# Mutating a nanobody against a helix-turn-helix protein

The binder, a nanobody, covered a largely helical surface of a helix-turn-helix protein from Sphingobacteriaceae, where tyrosines lay among lysines and glutamates. All structures and outcomes here were computed from models of the interface, not measured.

Target: MTNATGLKIKAIAANIRNKREKKNYTQEYLAYKLSISQNAYSKIELGYTKITLERLFQIAEILEVDAVSLINSD

Starting nanobody: QVQLQESGGGLVQAGGSLRLSCAASGRTSSIADMGWFRQAPGTEREFVAAISVISGSTYYADSVKGRFTISIDKAKNTVYLQMNSLKPEDTAVYYCAAERWERIASLTRYWGQGTQVTVSS

Co-folded model of the target and the binder:
């Protein structure tokens, strides 16, 4: 996906990965907390799958960050 | 409410070992998992290890795998962190955490007061 929306989805996925890494969580742990497979979680961080608002808020809660910070780079 | 009390912190030389304990009291019957986080000055609190109360599955940060072991004594509602081969980089305040199911099917994370671990070179 190369349009402006697709670029935003990949940026959000990258923000999720960065926040997870800064807090030292593993993908395996995030997958556990979300009740999905590690493979499914990895696809979220690669931007290969579209993410619902519900999923975004769940991820923010687990990472203990404001969901807005996942949408924005700062 | 859930109260968490940590113990076992202290000063140790590099290569040494410490065992942290965290006893949970209060409304403990619906605790889903327990774990350990740590925070060094000037850094964000970071994940160390967690254990699922139901399944016994364990999860570790990459930086501690092979050196730290988390375990639980369900009868005492107590989680342990055995820390071996300690490095100066492990110096931090270590916090116990528990996640509990609340009345309206939401999770709440509870924190202990923290215990200082200092690893000297």
């Amino acid at each position: 996906m190369t349009n402006a929306t697709g670029l935003k989805i990949k940026a959000i996925a990258a923000n999720i990965r960065n926040k997870r890494e800064k807090k030292n969580y593993t993908q395996e742990y995030l997958a556990y907390k979300l009740s999905i497979s590690q493979n499914a979680y990895s696809k979220i961080e690669l931007g290969y799958t579209k993410i619902t608002l519900e999923r975004l808020f769940q991820i923010a809660e687990i990472l203990e960050v404001d969901a807005v910070s996942l949408i924005n780079s700062d | 409410q859930v109260q968490l009390q940590e113990s076992g912190g202290g000063l140790v030389q590099a290569g040494g070992s410490l065992r942290l304990s965290c006893a949970a009291s209060g409304r403990t019957s619906s605790i889903a998992d327990m774990g350990w986080f740590r925070q060094a000055p000037g850094t964000e609190r970071e994940f160390v290890a967690a254990i699922s109360v139901i399944s016994g599955s364990t999860y570790y940060a990459d930086s501690v795998k092979g050196r730290f072991t988390i375990s639980i004594d369900k009868a005492k509602n107590t989680v342990y962190l055995q820390m071996n081969s300690l490095k100066p980089e492990d110096t931090a305040v270590y916090y116990c955490a528990a996640e509990r199911w609340e009345r309206i099917a939401s999770l709440t994370r509870y924190w202990g007061q923290g215990t200082q671990v200092t690893v000297s070179s």

Numbering runs sequentially along each chain, not by an antibody scheme. At the start, the nanobody's framework residues Phe37 and Phe47 lay against target Tyr25, and Tyr59 in CDR2 covered target Glu28, Tyr29 and Tyr32. Binder Asp33 and Glu99 formed salt bridges with target Lys33, and binder Arg109 with target Glu64. Each round mutated the best design so far, called the working design.

## Round 1: T58K and I104Y

T58K in CDR2 and I104Y in CDR3 scored above the starting nanobody, and this became the working design. Neither position touched the target steadily before or after, so the contacts did not explain the gain.

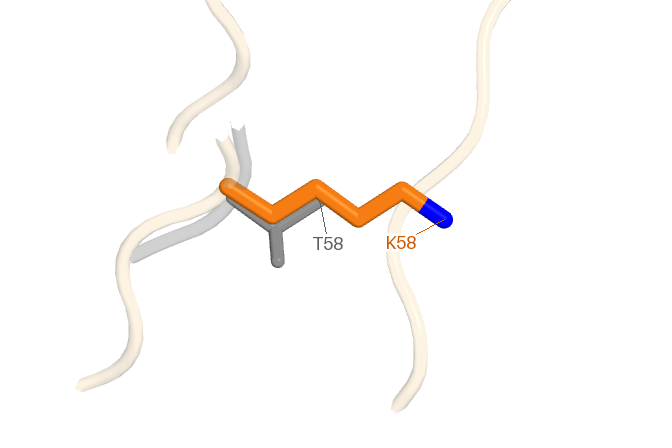
T58K, with the old side chain gray and the new one orange; target residues, blue in close-ups, are too distant to appear. Throughout, dashed lines are the polar contacts of just the one model drawn; the text follows the consensus of the predictions, so the two can differ.

## Round 2: S55G and S106N

S55G in CDR2 with S106N in CDR3 gave a predicted loss and was dropped. Binder position 55 stayed clear of the target, and 106 only grazed target Glu61 as either residue. Glycine may have loosened CDR2, but the pair could not be separated.

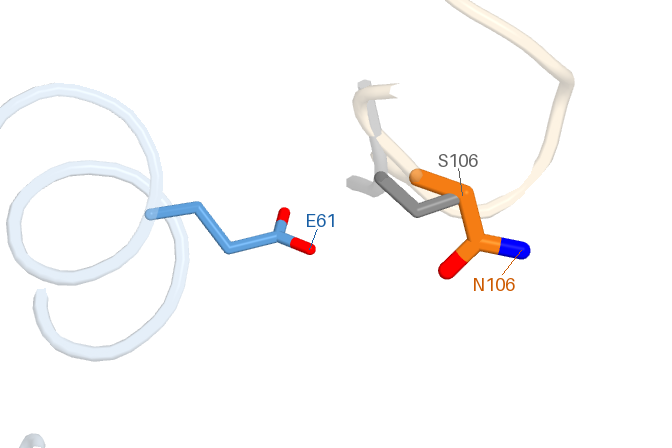
S106N beside target Glu61.

## Round 3: T108N and R109E

The CDR3 mutations T108N and R109E scored far below the working design and were discarded. No reliable pose emerged. Binder Thr108 had made no steady contact, whereas Arg109 had formed a salt bridge with target Glu64. Reversing that charge probably set two carboxylates against each other.

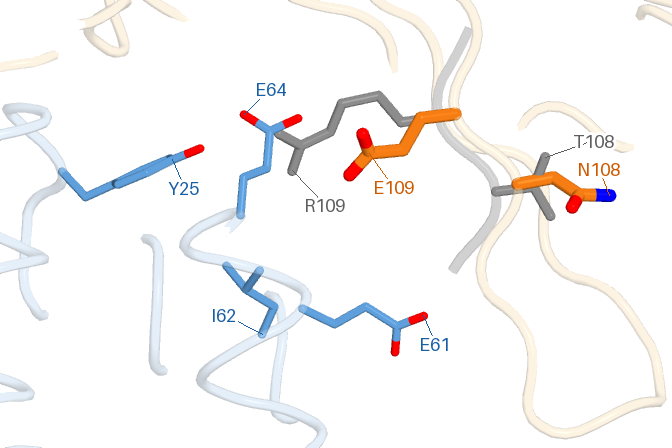
R109E and T108N laid onto the earlier pose, near target Tyr25, Glu61, Ile62 and Glu64.

## Round 4: S29F and I54S

S29F in CDR1 and I54S in CDR2 made a better predicted binder, and both were kept. Neither the old nor the new side chains had lasting target contacts, leaving the cause unclear.

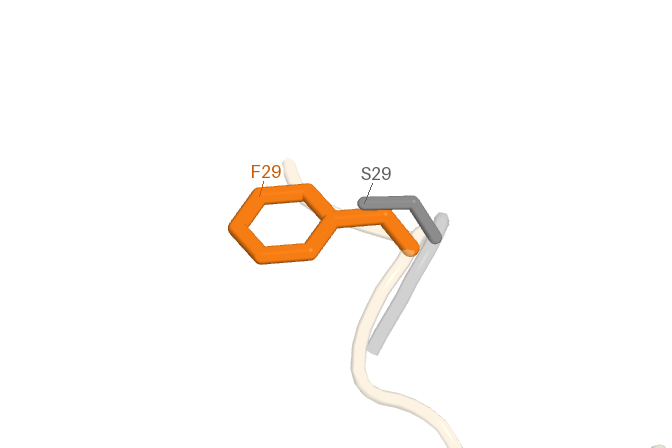
S29F, with no target residue near enough to draw.

## Round 5: A32V and L107V

A32V in CDR1 and L107V in CDR3 were predicted to weaken binding and were not kept. Binder position 32 still just brushed target Tyr32. Leu107 had made a backbone hydrogen bond to target Glu61, which valine scarcely reached.

Binder Ser52 also lost its hydrogen bond to target Tyr32, and Ala105 its packing on target Gln58, although Arg109 gained a bond to target Tyr25. The shorter, beta-branched valine may have seated CDR3 less well.

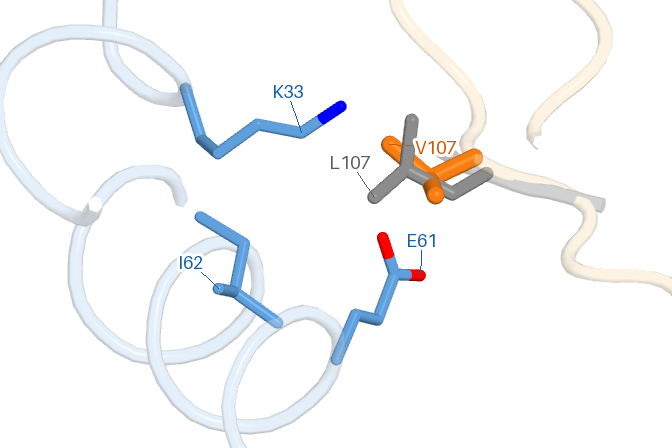
L107V near target Lys33, Glu61 and Ile62.

## Round 6: I31T and S106N

I31T in CDR1 with S106N in CDR3 produced a large predicted gain and became the working design. Binder position 31 had no steady contact either way, and 106 still only grazed target Glu61. Elsewhere, binder Arg109 gained a hydrogen bond to the Glu61 backbone, while Glu44 lost a salt bridge with target Lys22.

A subtle shift in the loops may have helped. S106N had accompanied a loss in round 2, with another partner and background, so neither mutation could be credited alone.

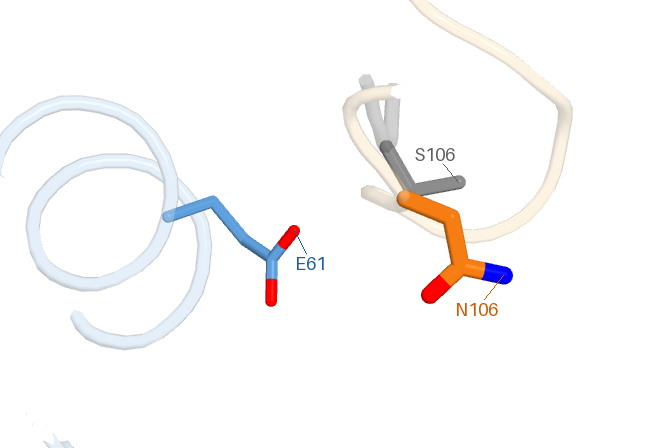
S106N next to target Glu61.

## Round 7: S52K and A105I

With S52K in CDR2 and A105I in CDR3, the design was far inferior by the score and was set aside. Lysine still packed on target Tyr32 but lost serine's hydrogen bond to it. Isoleucine extended alanine's contact with target Gln58 to Glu54 and Phe57, and binder Glu44 regained its bridge to target Lys22. The added contacts did not compensate, perhaps because both sites suited small residues.

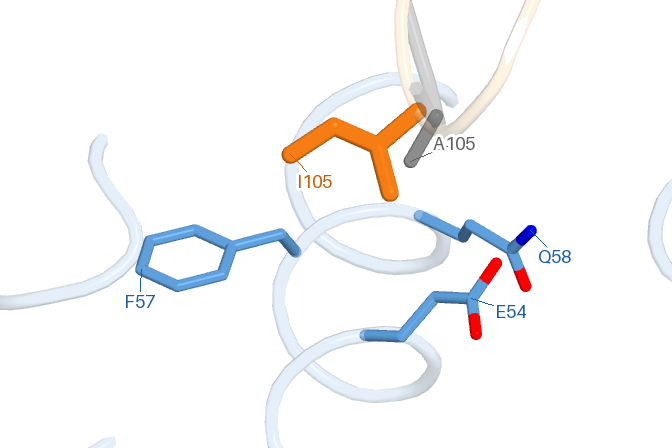
A105I against target Glu54, Phe57 and Gln58.

## Round 8: D33S and Y59F

D33S in CDR1 and Y59F in CDR2 scored below the working design, which stood. Serine traded aspartate's salt bridge with target Lys33 for a hydrogen bond, and lost the bond to target Tyr32. Phenylalanine preserved tyrosine's packing on target Glu28, Tyr29 and Tyr32, and binder Glu99 gained a hydrogen bond to Tyr29. The missing negative charge seemed the likelier cost.

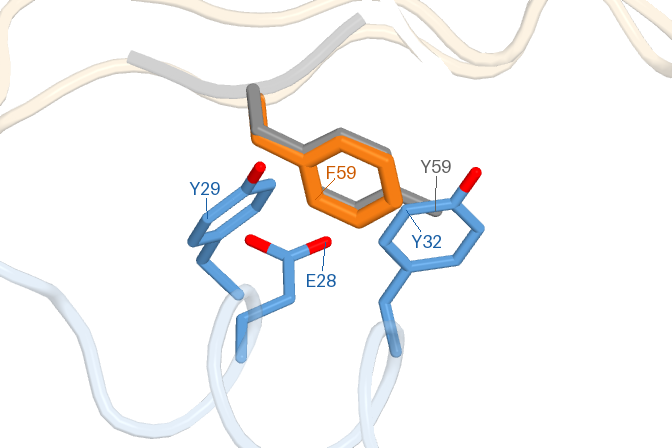
Y59F over target Glu28, Tyr29 and Tyr32.

## Round 9: Y59K and A105E

A large predicted loss followed Y59K in CDR2 and A105E in CDR3, and both were rejected. The complex could not be modelled with confidence. Lysine removed the ring that had covered target Tyr29 and Tyr32, while glutamate added bulk and charge where alanine had met target Gln58. Either could have been responsible.

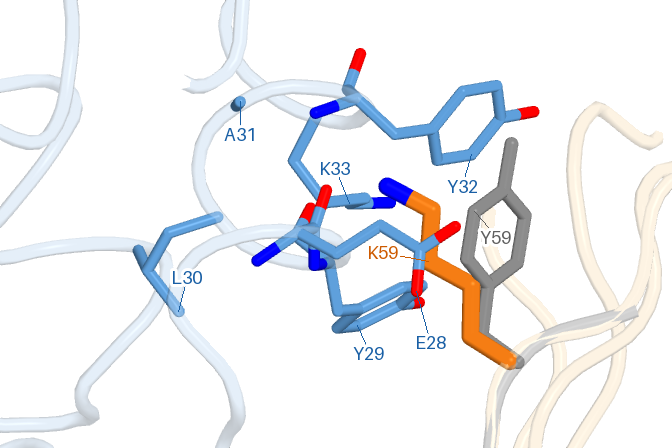
Y59K laid onto the earlier pose, by target Glu28, Tyr29, Tyr32 and Lys33.

## Round 10: L107D and R109K

L107D and R109K, both in CDR3, made a much poorer predicted binder and were dropped. Leucine had packed on target Glu61 and Ile62 and bonded to Glu61 through the backbone; aspartate instead put a like charge near Glu61. Lysine kept the salt bridge with target Glu64 but lost arginine's hydrogen bonds to the Glu61 and Ile62 backbone, which a guanidinium group is better shaped to donate.

Binder Arg45 also lost its bridge to Glu64, and Trp101 its contacts with target Lys33 and Gln58.

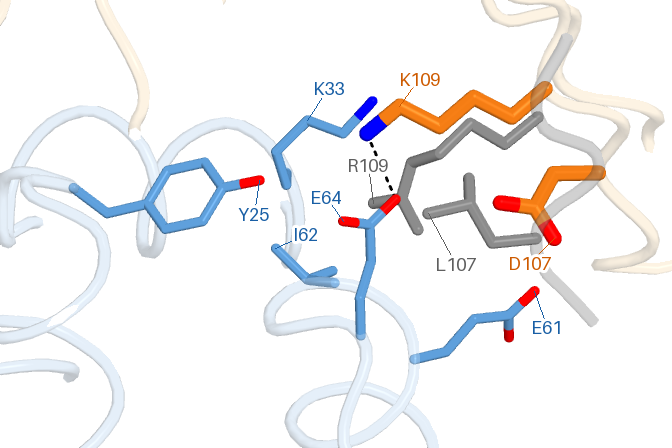
R109K and L107D near target Lys33, Glu61, Ile62 and Glu64.

## Round 11: Y59M and L107F

Y59M in CDR2 and L107F in CDR3 fell far below the working design and were not retained. Methionine touched the same target residues as tyrosine, and phenylalanine kept leucine's contacts while also reaching target Lys33.

Binder Glu99 and Arg109 gained contacts, but Arg45 lost target Glu64, Trp101 lost target Glu61, and Ala105 lost target Gln58. The bulkier Phe107 may have displaced its neighbors, or methionine may have been a poor substitute for a flat ring.

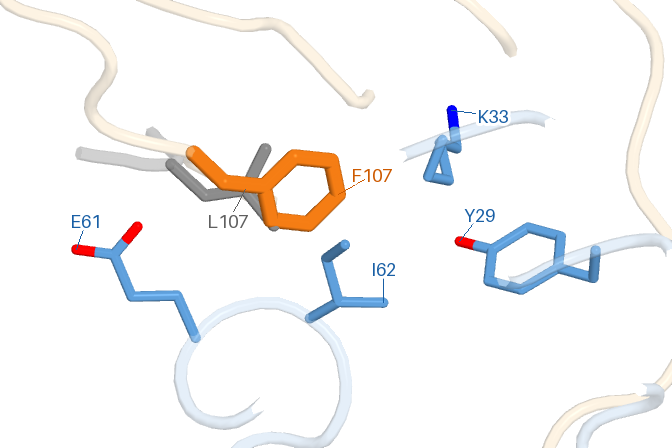
L107F among target Tyr29, Lys33, Glu61 and Ile62.

## Round 12: S52V and L107P

S52V in CDR2 with L107P in CDR3 was predicted to weaken binding greatly and was discarded. The pose was too uncertain to read. Valine lacked the hydroxyl that could bond to target Tyr32. Proline, rigid and without a backbone NH, may have disrupted leucine's backbone bond to target Glu61.

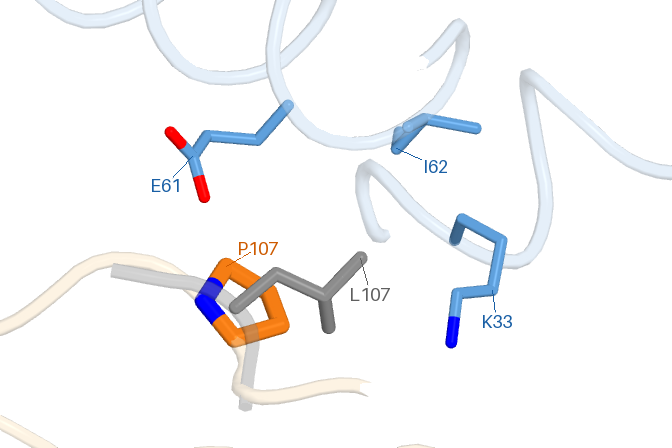
L107P laid onto the earlier pose, near target Lys33, Glu61 and Ile62.

## Round 13: Y59L and L107M

Y59L in CDR2 and L107M in CDR3 were markedly inferior by the score, leaving the working design unchanged. Both new side chains kept their predecessors' contacts, but the surroundings shifted. Target Tyr32 lost binder Asp33 and gained contacts with binder Ala50, Ser52 and Ser57, while binder Glu46 left target Lys23. The ring at binder position 59 may have helped hold the original arrangement.

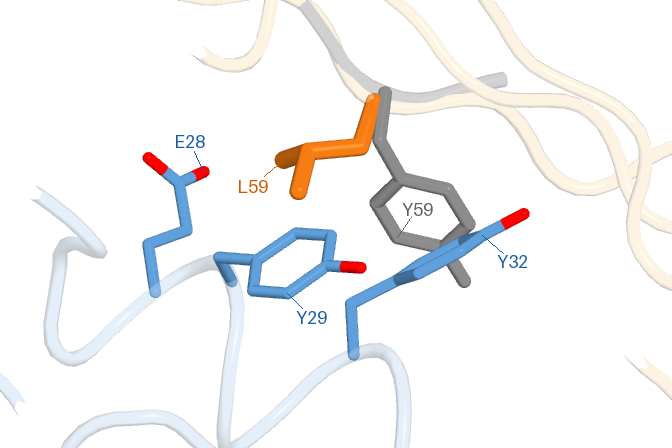
Y59L by target Glu28, Tyr29 and Tyr32, with the old binder laid onto the new pose.

## Round 14: T31I and A105V

T31I in CDR1 and A105V in CDR3 brought a large predicted loss and were rejected. The restored Ile31 made no steady contact, like the threonine. Valine packed on target Glu54 instead of Gln58. Binder Trp101 lost target Lys33 and Gln58, and Arg45 lost target Glu64, although Glu44 and Arg109 gained polar contacts. Valine may have pushed CDR3 aside, but undoing I31T could also have mattered.

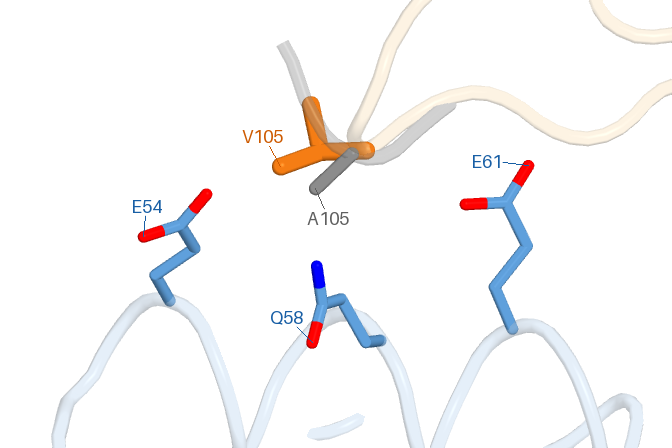
A105V near target Glu54, Gln58 and Glu61.

## Round 15: A105I and R109E

Combining A105I and R109E in CDR3 gave a far poorer predicted binder, which was not kept. No dependable pose was found. Isoleucine enlarged the small contact with target Gln58, and glutamate replaced arginine's hydrogen-bond donors with a charge likely to repel target Glu64.

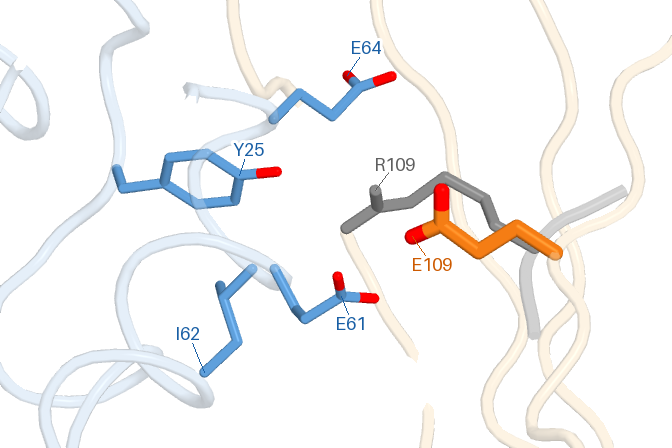
R109E laid onto the earlier pose, facing target Tyr25, Glu61, Ile62 and Glu64.

## Round 16: Y59V and W101D

Y59V in CDR2 and W101D in CDR3 scored far below the working design and were dropped. The model gave no trustworthy placement. Binder Trp101 had hydrogen-bonded to the backbone of target Lys33 and packed on target Gln58, Glu61 and Ile62. Small, acidic aspartate was unlikely to fill that role, or valine to replace tyrosine's broad face.

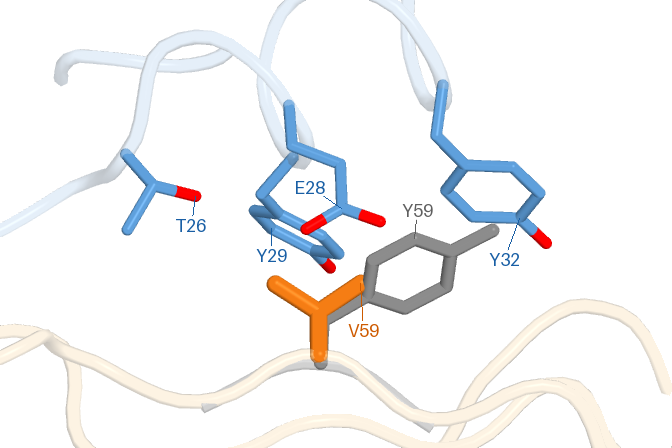
Y59V laid onto the earlier pose, near target Thr26, Glu28, Tyr29 and Tyr32.

## What the predictions favor

The best design came from round 6 and scored far above the start. It carried S29F, I31T, I54S, T58K, I104Y and S106N, and its interface was modelled with confidence.

Final nanobody: QVQLQESGGGLVQAGGSLRLSCAASGRTFSTADMGWFRQAPGTEREFVAAISVSSGSKYYADSVKGRFTISIDKAKNTVYLQMNSLKPEDTAVYYCAAERWERYANLTRYWGQGTQVTVSS

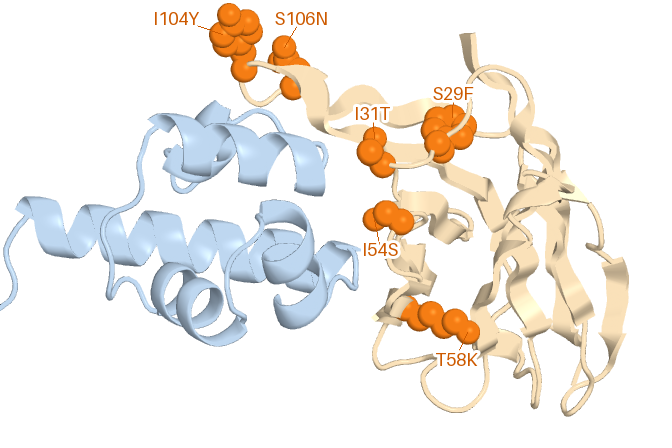
The final complex, with the target pale blue, the binder pale orange and the side chains changed from the start as orange spheres.

The gains came from loop positions with little or no target contact, while every round that altered a firm contact lost ground. Because mutations came in pairs, the preferences at single positions remain inferences.

Around target Tyr29, Tyr32 and Lys33, the predictions favor an aromatic ring at binder position 59, a small hydroxyl at 52 and an acid at 33, alongside Glu99. On the helix bearing target Gln58, Glu61 and Ile62, they favor tryptophan at binder position 101, alanine at 105 and leucine at 107, with Arg109 bonding to the target backbone and pairing with Glu64. The framework, never mutated, supplied Phe37 and Phe47 against target Tyr25, and salt bridges from Glu44 to target Lys23 and from Arg45 to target Glu64.

The predictions argue against acids at binder positions 101, 107 and 109, larger side chains at 52 and 105, and loss of the ring at 59.